Recognition of a plant armadillo repeat protein by a helical minibinder

The target is an armadillo repeat-containing domain-containing protein from the flowering plants (Mesangiospermae), and the sequence used may be a single domain of it.

Target sequence: MFTNAQLQVERTGRGGTLREQYLQLNILELFLDCITEPNEWLVEFGVGGICNSCADPANASVITQCGGIPLVVQCLSSPVKNTVNYALGGLYYLCNPSTEKRF

Starting binder sequence: MSEEEKKEIKKLSKELKKPLLKYFEKHGFDEESFEDALKLIVDVLLNPDKVPIEEIVEVLIIVVKVIAEGGGSSAAIKILRMLRDIVLKRL

Predicted structure:
């Protein structure tokens, strides 16, 4: 299921070209779509991608707007150890937004 | 990149041939398209900095689709993880 992440690219105005911003959003959507797959290796791939992406608060904001938090929460029930570890790391970032306000 | 890593990539690429070909045949893609995709996958794995990011993303999507349609061999999964690392590093 696809989201309005492409529209968020234009609003954020983050660095790089507009084309690079489209690619970044498409990758985040791919990761989220993989989390919904029945294949546990695709789920691990997807939530690992989300966890690594969430260190950037702009990505964390997009992921949250795309409904990513409940998807990542579902991964906590996975029998795959890496999937659970990535889900915990991803939720840390998604539930503790950037410290940009501290500067 | 070490010579050991290059040898592993070549081994994984050879093992990917069958599930990739099965995917391409199932979807009616011709032999030239299969050979081009396989070559591009190898190029991305061996020389990720020399391949435009758009092509790396295309390769990643192909491997995801192969795995989703039952081509999830050990080689395909290892390649998927390598491609994820490459994409995240570039973006």
């Amino acid at each position: 299921m696809f989201t309005n992440a492409q529209l968020q690219v234009e609003r954020t105005g983050r660095g790089g070209t507009l084309r690079e911003q489209y690619l970044q959003l498409n990758i985040l959507e791919l990761f989220l779509d993989c989390i919904t797959e029945p294949n546990e290796w695709l789920v691990e791939f997807g939530v690992g991608g989300i966890c690594n992406s969430c260190a950037d608060p702009a990505n964390a904001s997009v992921i949250t707007q795309c409904g990513g938090i409940p998807l990542v929460v579902q991964c906590l029930s996975s029998p795959v150890k890496n999937t659970v570890n990535y889900a915990l790391g991803g939720l840390y970032y998604l539930c503790n937004p950037s410290t940009e306000k501290r500067f | 990149m070490s010579e050991e890593e290059k040898k592993e990539i070549k081994k994984l690429s050879k093992e990917l041939k069958k599930p990739l070909l099965k995917y391409f045949e199932k979807h009616g893609f011709d032999e030239e398209s299969f050979e081009d995709a396989l070559k591009l996958i190898v190029d991305v794995l061996l020389n990720p900095d020399k391949v435009p990011i758009e092509e790396i993303v295309e390769v990643l999507i192909i491997v995801v689709k192969v795995i989703a349609e039952g081509g999830g061999s050990s080689a395909a999964i290892k390649i998927l993880r390598m491609l994820r690392d490459i994409v995240l590093k570039r973006l």

The site is largely helical. Target residues L23, I27, L30, F31, C34, W41, L42 and F45 form a nonpolar surface, accompanied by the polar R19, Q24, E44 and N52. The 91-residue binder meets it with helices 3 and 4. All structures and effects described here come from computed assessments of the interface, and none from experiment. Each step mutates the parent, the best design up to that point, and is judged against it.

Step 1 combines I53V in helix 3 with L80V in helix 4. In the parent, I53 rests on target L23 and L80 on target F45. The pair is predicted to destabilize the complex greatly, and the variant cannot be placed on the target with confidence. Each mutation removes a carbon, perhaps leaving both helices short of their partners, but the two effects cannot be separated.

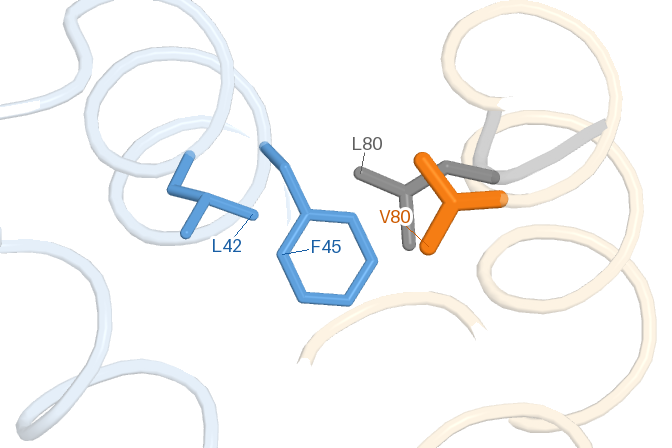
L80V near target L42 and F45, with the variant laid onto the parent's pose; the old side chain is gray, the new one orange and target residues blue. Only one of the repeated predictions is pictured each time, with dashes for its possible hydrogen bonds; the text counts only contacts that most of the models share.

Step 2 makes L60M and V64F on helix 3. Both original residues contact target L30 and F45, and V64 also meets C34. Again the prediction is severe destabilization, without a reliable binding mode. A phenyl ring could crowd the space that valine fills, although the methionine may be enough to cause the loss.

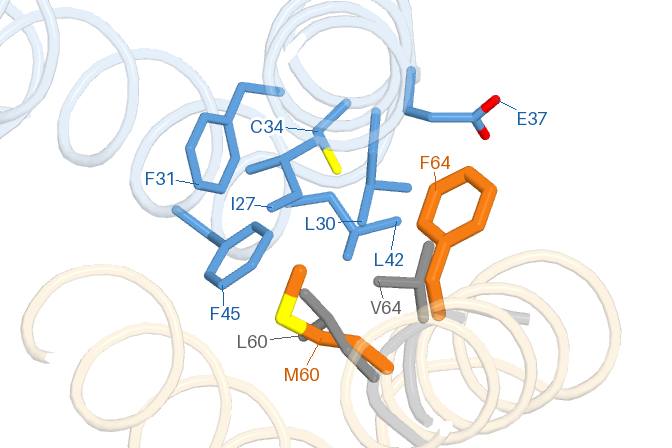
V64F and L60M among target L30, C34 and F45.

Step 3 makes L60M alone, replacing the leucine that lies against target L30 and F45. This too is predicted to destabilize the complex strongly and yields no dependable pose, so step 2 says little about V64F. Methionine is nonpolar but longer and more flexible than leucine, which suggests that this position depends on branched shape as well as hydrophobicity.

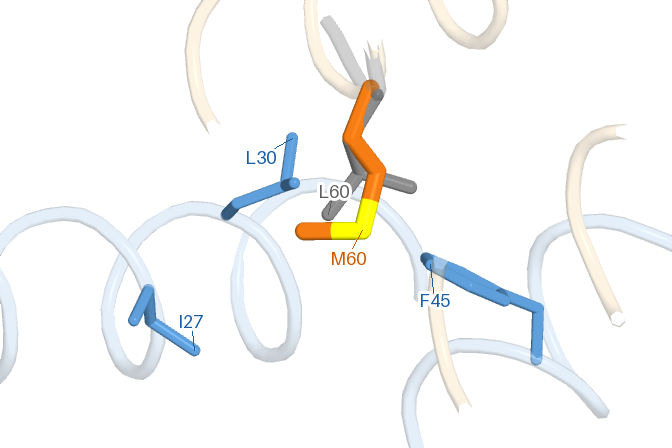
L60M beside target I27, L30 and F45.

Step 4 pairs V64A with L88V. Binder V64 touches target L30, C34 and F45, while L88, in helix 4, touches F31 and N52. Predicted stability is essentially unchanged, and the parent stays. A64 only grazes target L42, V88 keeps both partners, and binder R84 gains contact with G49. Either both mutations are tolerated or a gain offsets a loss.

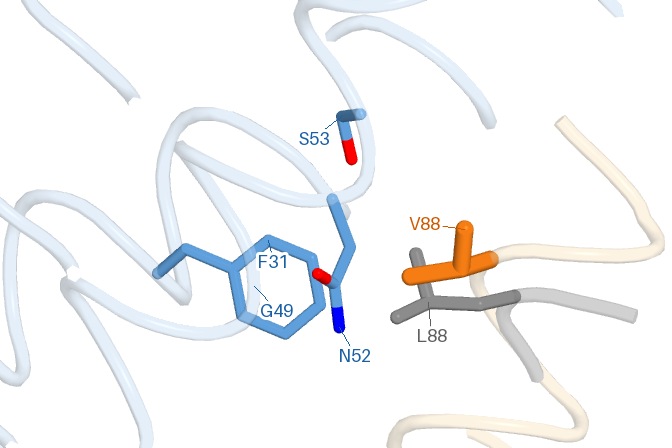
L88V beside target F31 and N52.

Step 5 is R81N, at a helix 4 arginine that forms a salt bridge with target E44. The mutation is predicted to stabilize the complex and is carried forward. N81 merely brushes target F45, and binder L88 loses contact with N52, so the contacts do not explain the gain. An exposed salt bridge can be worth little once the cost of shedding water and ordering a long side chain is paid.

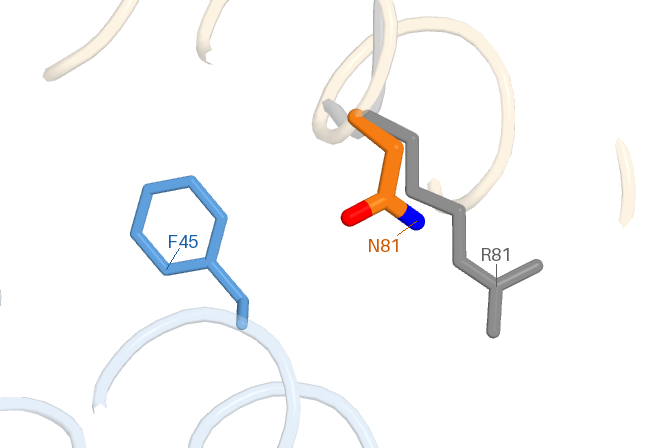
R81N near target F45, with the old binder laid onto the new pose.

Step 6, N81D, replaces the asparagine that lightly touches target F45. The model predicts a less stable complex. D81 has no persistent partner, although binder L88 and L91 pick up target N52 and I27. Aspartate is nearly the same shape as asparagine, so repulsion from target E44 is a plausible cause. Of the three residues tried here, the neutral one fares best.

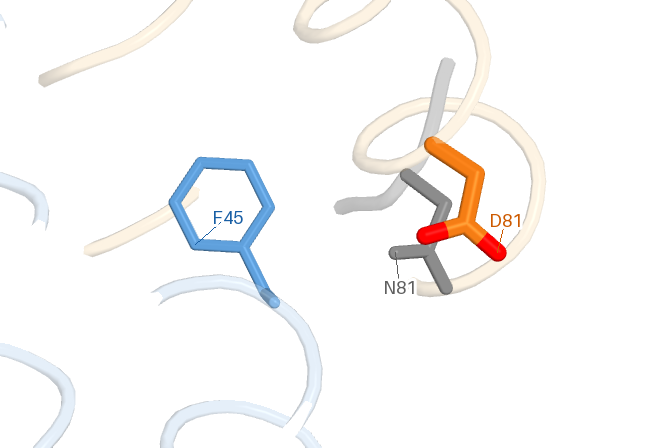
N81D near target F45.

Step 7 introduces K65A in helix 3, where the lysine has no steady contact with the target. A large destabilization is predicted. Alanine makes no lasting contact either, while binder I61, V64 and L91 gain contacts with target Q6, F2 and I27. These additions do not account for the loss; the lysine may act indirectly, through its charge or the binder's own structure.

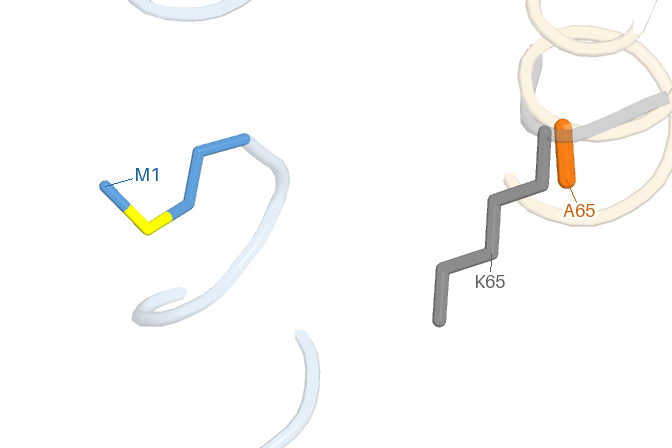
K65A near target M1.

Step 8 combines V64L with L91F at the binder's C-terminus. In this parent V64 contacts target L30, C34 and F45, and L91 contacts L23. Together the mutations are predicted to destabilize the complex markedly. L64 keeps the same partners and F91 spreads across target E20, L23 and Q24, but binder L60 loses L30. The added bulk may disturb neighboring packing, though neither mutation can be singled out.

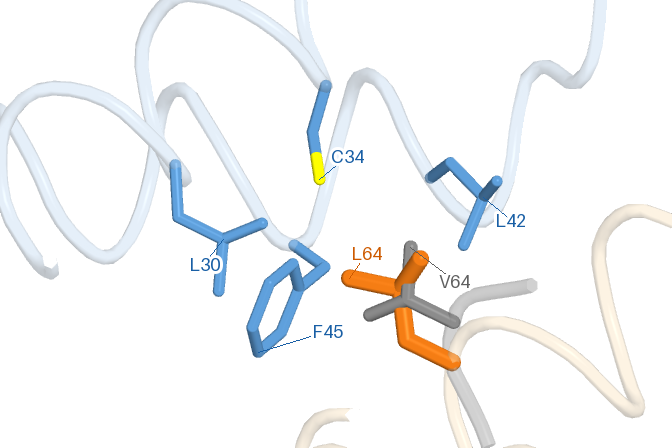
V64L among target L30, C34, L42 and F45.

Step 9 is E54M. This helix 3 glutamate lies against target R19 and L23 and forms a salt bridge with the arginine. Computed stability falls sharply. M54 retains only L23. Methionine can mimic the nonpolar stem of glutamate but not its charge, so this ion pair appears to matter in a way that the one at position 81 does not.

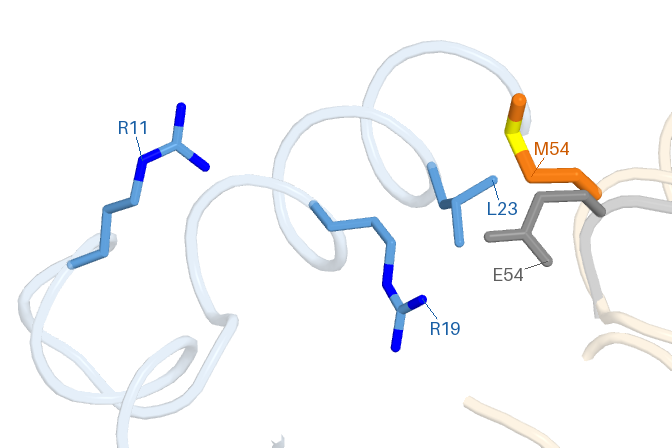
E54M beside target R19 and L23.

Step 10 makes R84Q in helix 4. The arginine lies across target F31 and F45 and donates a hydrogen bond to the F45 backbone. The exchange is predicted to destabilize the complex. Yet Q84 keeps these interactions and adds a hydrogen bond to target N52, leaving the loss unexplained by contacts. An extra hydrogen bond need not help, since it usually replaces one made with water.

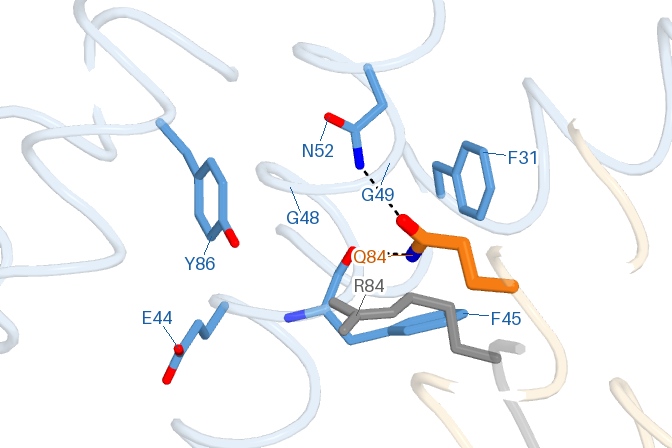
R84Q among target F31, F45 and N52.

Step 11 joins E54D to E58R, both in helix 3. E54 pairs with target R19 and packs against it and L23, whereas E58 has no regular partner. The variant is predicted to form a less stable complex. D54 preserves the salt bridge but loses the packing, and R58 finds no steady contact. Aspartate may be too short to do both jobs, or the new positive charge may be unwelcome near R19.

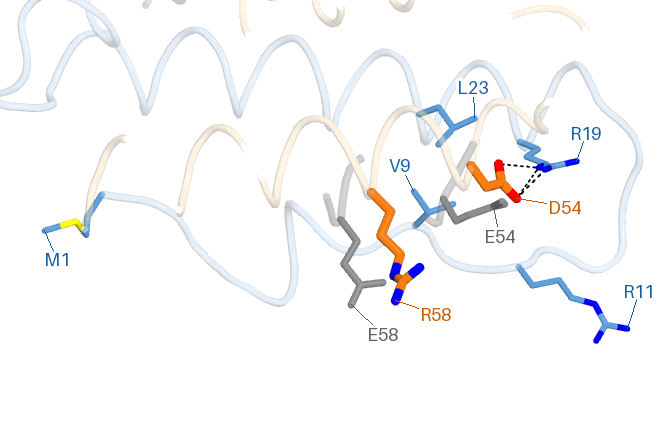
E54D and E58R near target R11, R19 and L23.

Step 12 makes L88V on its own, in a parent whose L88 touches only target F31. The change is predicted to stabilize the complex and joins N81 in the parent. V88 contacts both F31 and N52, and binder L91 gains I27. The shorter side chain may let the end of helix 4 settle better. In hindsight, V64A may have masked this benefit in step 4, although the parent then was different.

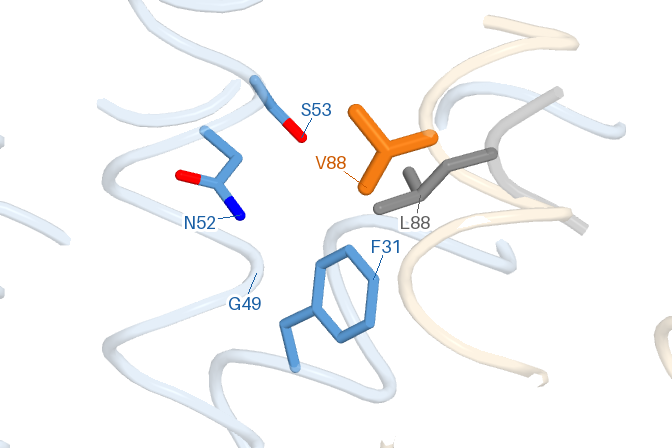
L88V beside target F31 and N52.

Step 13 combines E54P and A68G in helix 3. E54 bridges to target R19 and touches L23, while A68 just reaches E37 and L42. Destabilization is the predicted result. P54 keeps L23 without the salt bridge, and G68 only skims L42. The lost ion pair fits step 9, but proline and glycine can also weaken a helix, so the cause is uncertain.

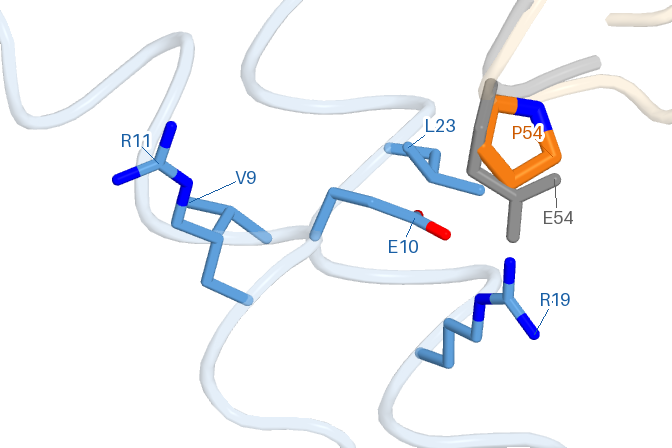
E54P near target R19 and L23.

Step 14, R84G, removes a side chain that now covers target F31, F45, G48 and G49 and hydrogen bonds to the F45 backbone. The predicted stability of the complex hardly moves, and arginine is retained. G84 barely reaches F45, binder I61 gains target L30, and V64 loses F45. Repacking may compensate, or arginine's contacts may only just repay the cost of confining it. Why glycine fares better than glutamine is unclear.

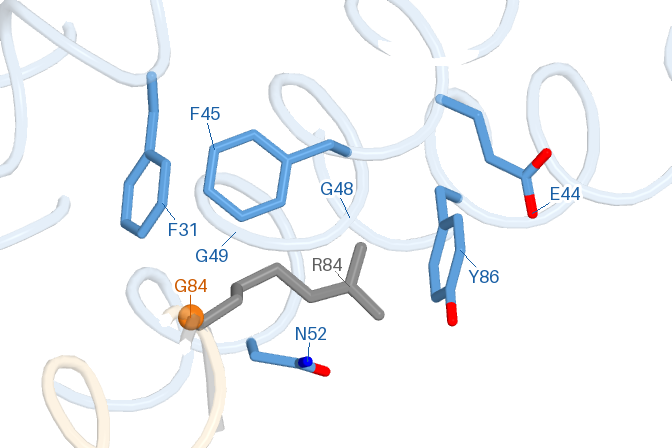
R84G near target F31, F45, G48 and G49.

Step 15 is V88S, at the valine that contacts target F31 and N52. It is predicted to destabilize the complex substantially. S88 holds no steady contact, and binder R84 loses its hydrogen bond to the F45 backbone. With leucine somewhat disfavored and serine much more so, the position seems to need a compact nonpolar group against the F31 ring.

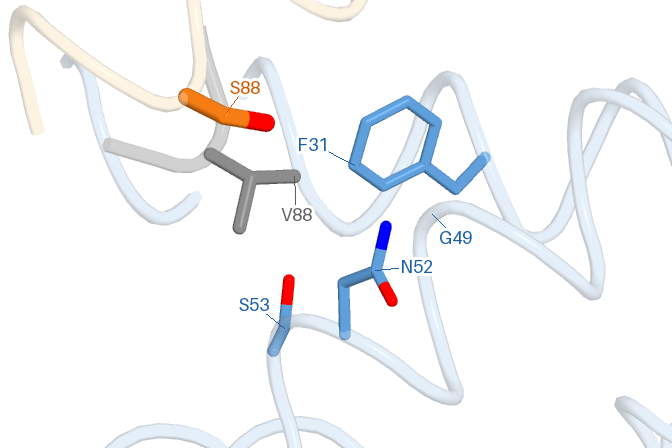
V88S near target F31 and N52.

Step 16 makes L80M and R84M together. L80 rests on target F45, while R84 spans F31, F45, G48 and G49 and bonds to the F45 backbone. A major loss of stability is predicted. The binder shifts, with M80 on L42 and F45 and M84 on F31 and F45 without the hydrogen bond. Binder E54 adds packing against R19, but L60 loses F45, and V64 loses C34 and F45. One or both methionines may displace helix 3 from the nonpolar surface.

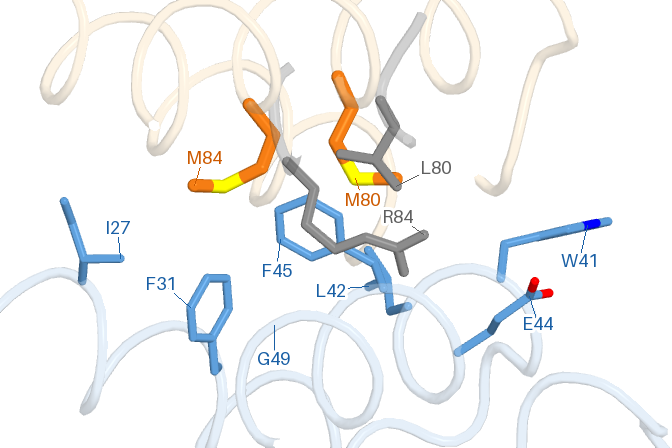
R84M and L80M among target F31, L42 and F45.

Step 17 introduces I77V in helix 4, where isoleucine leans on target W41. The mutation is predicted to stabilize the complex and is kept. V77 touches the same tryptophan, so the contacts offer no clear explanation. Valine preserves the branching with one carbon fewer and may simply sit more comfortably against the indole ring.

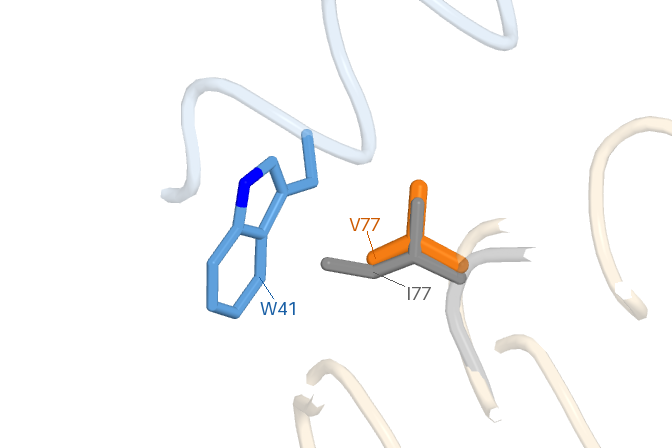
I77V beside target W41.

Step 18 pairs I53L and V57L in helix 3, whose original residues touch target L23 and I27, respectively. The prediction is a more stable complex, and both enter the parent. L53 reaches L23 and I27, and L57 stays on I27. Binder V87 gains F31, while R84 packs against G48 and moves its backbone hydrogen bond from F45 to E44. Leucine's reach and helical preference could both help, but the credit belongs to the pair.

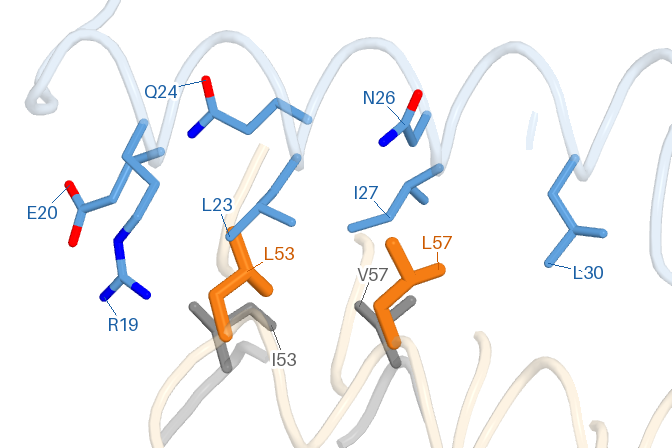
I53L and V57L beside target L23 and I27.

Step 19 is R84F. The arginine contacts target F31, F45, G48 and G49 and hydrogen bonds to the E44 backbone. The substitution is predicted to destabilize the complex severely, and no trustworthy pose emerges. A rigid ring may not fit where a slender, flexible chain lies along the target helix. Crowding would be consistent with the tolerance of glycine, though it does not explain the glutamine result.

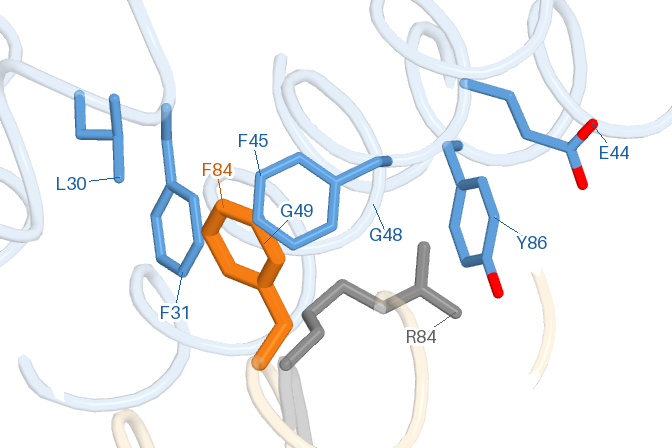
R84F near target F31, F45, G48 and G49, with the variant laid onto the parent's pose.

The best design is therefore that of step 18, carrying I53L, V57L, I77V, R81N and L88V. Its interface is modelled with confidence, and it is predicted to form a far more stable complex than the starting binder.

Final binder sequence: MSEEEKKEIKKLSKELKKPLLKYFEKHGFDEESFEDALKLIVDVLLNPDKVPLEEILEVLIIVVKVIAEGGGSSAAVKILNMLRDIVVKRL

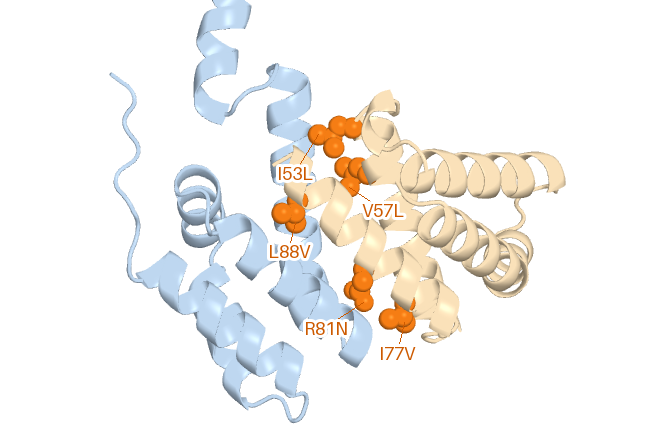
The whole final complex, with the target pale blue, the binder pale orange and side chains that differ from the start as orange spheres.

For this target, the predictions favor branched aliphatic side chains of well-matched size. On binder helix 3, these are leucines at 53 and 57 against target L23 and I27, leucine at 60 against L30 and F45, and V64 and I67 toward L42. On helix 4, they are valine at 77 against W41, leucine at 80 against F45, and valines at 87 and 88 against F31, with the terminal L91 covering Q24, I27 and L28.

The predictions are selective about polar residues. They favor glutamate at binder position 54, which both pairs with target R19 and touches L23, neutral asparagine at 81, and lysine at 65 despite its lack of steady contact. Arginine suits position 84, although glycine does about as well. Methionine at 54 or 60, alanine at 65, aspartate at 81, glutamine or phenylalanine at 84, and serine at 88 are each disfavored. Extra bulk at 64 and 91, and replacement of L80, are suspect only as parts of pairs. Throughout, the computed complex appears to reward fit more than added contacts.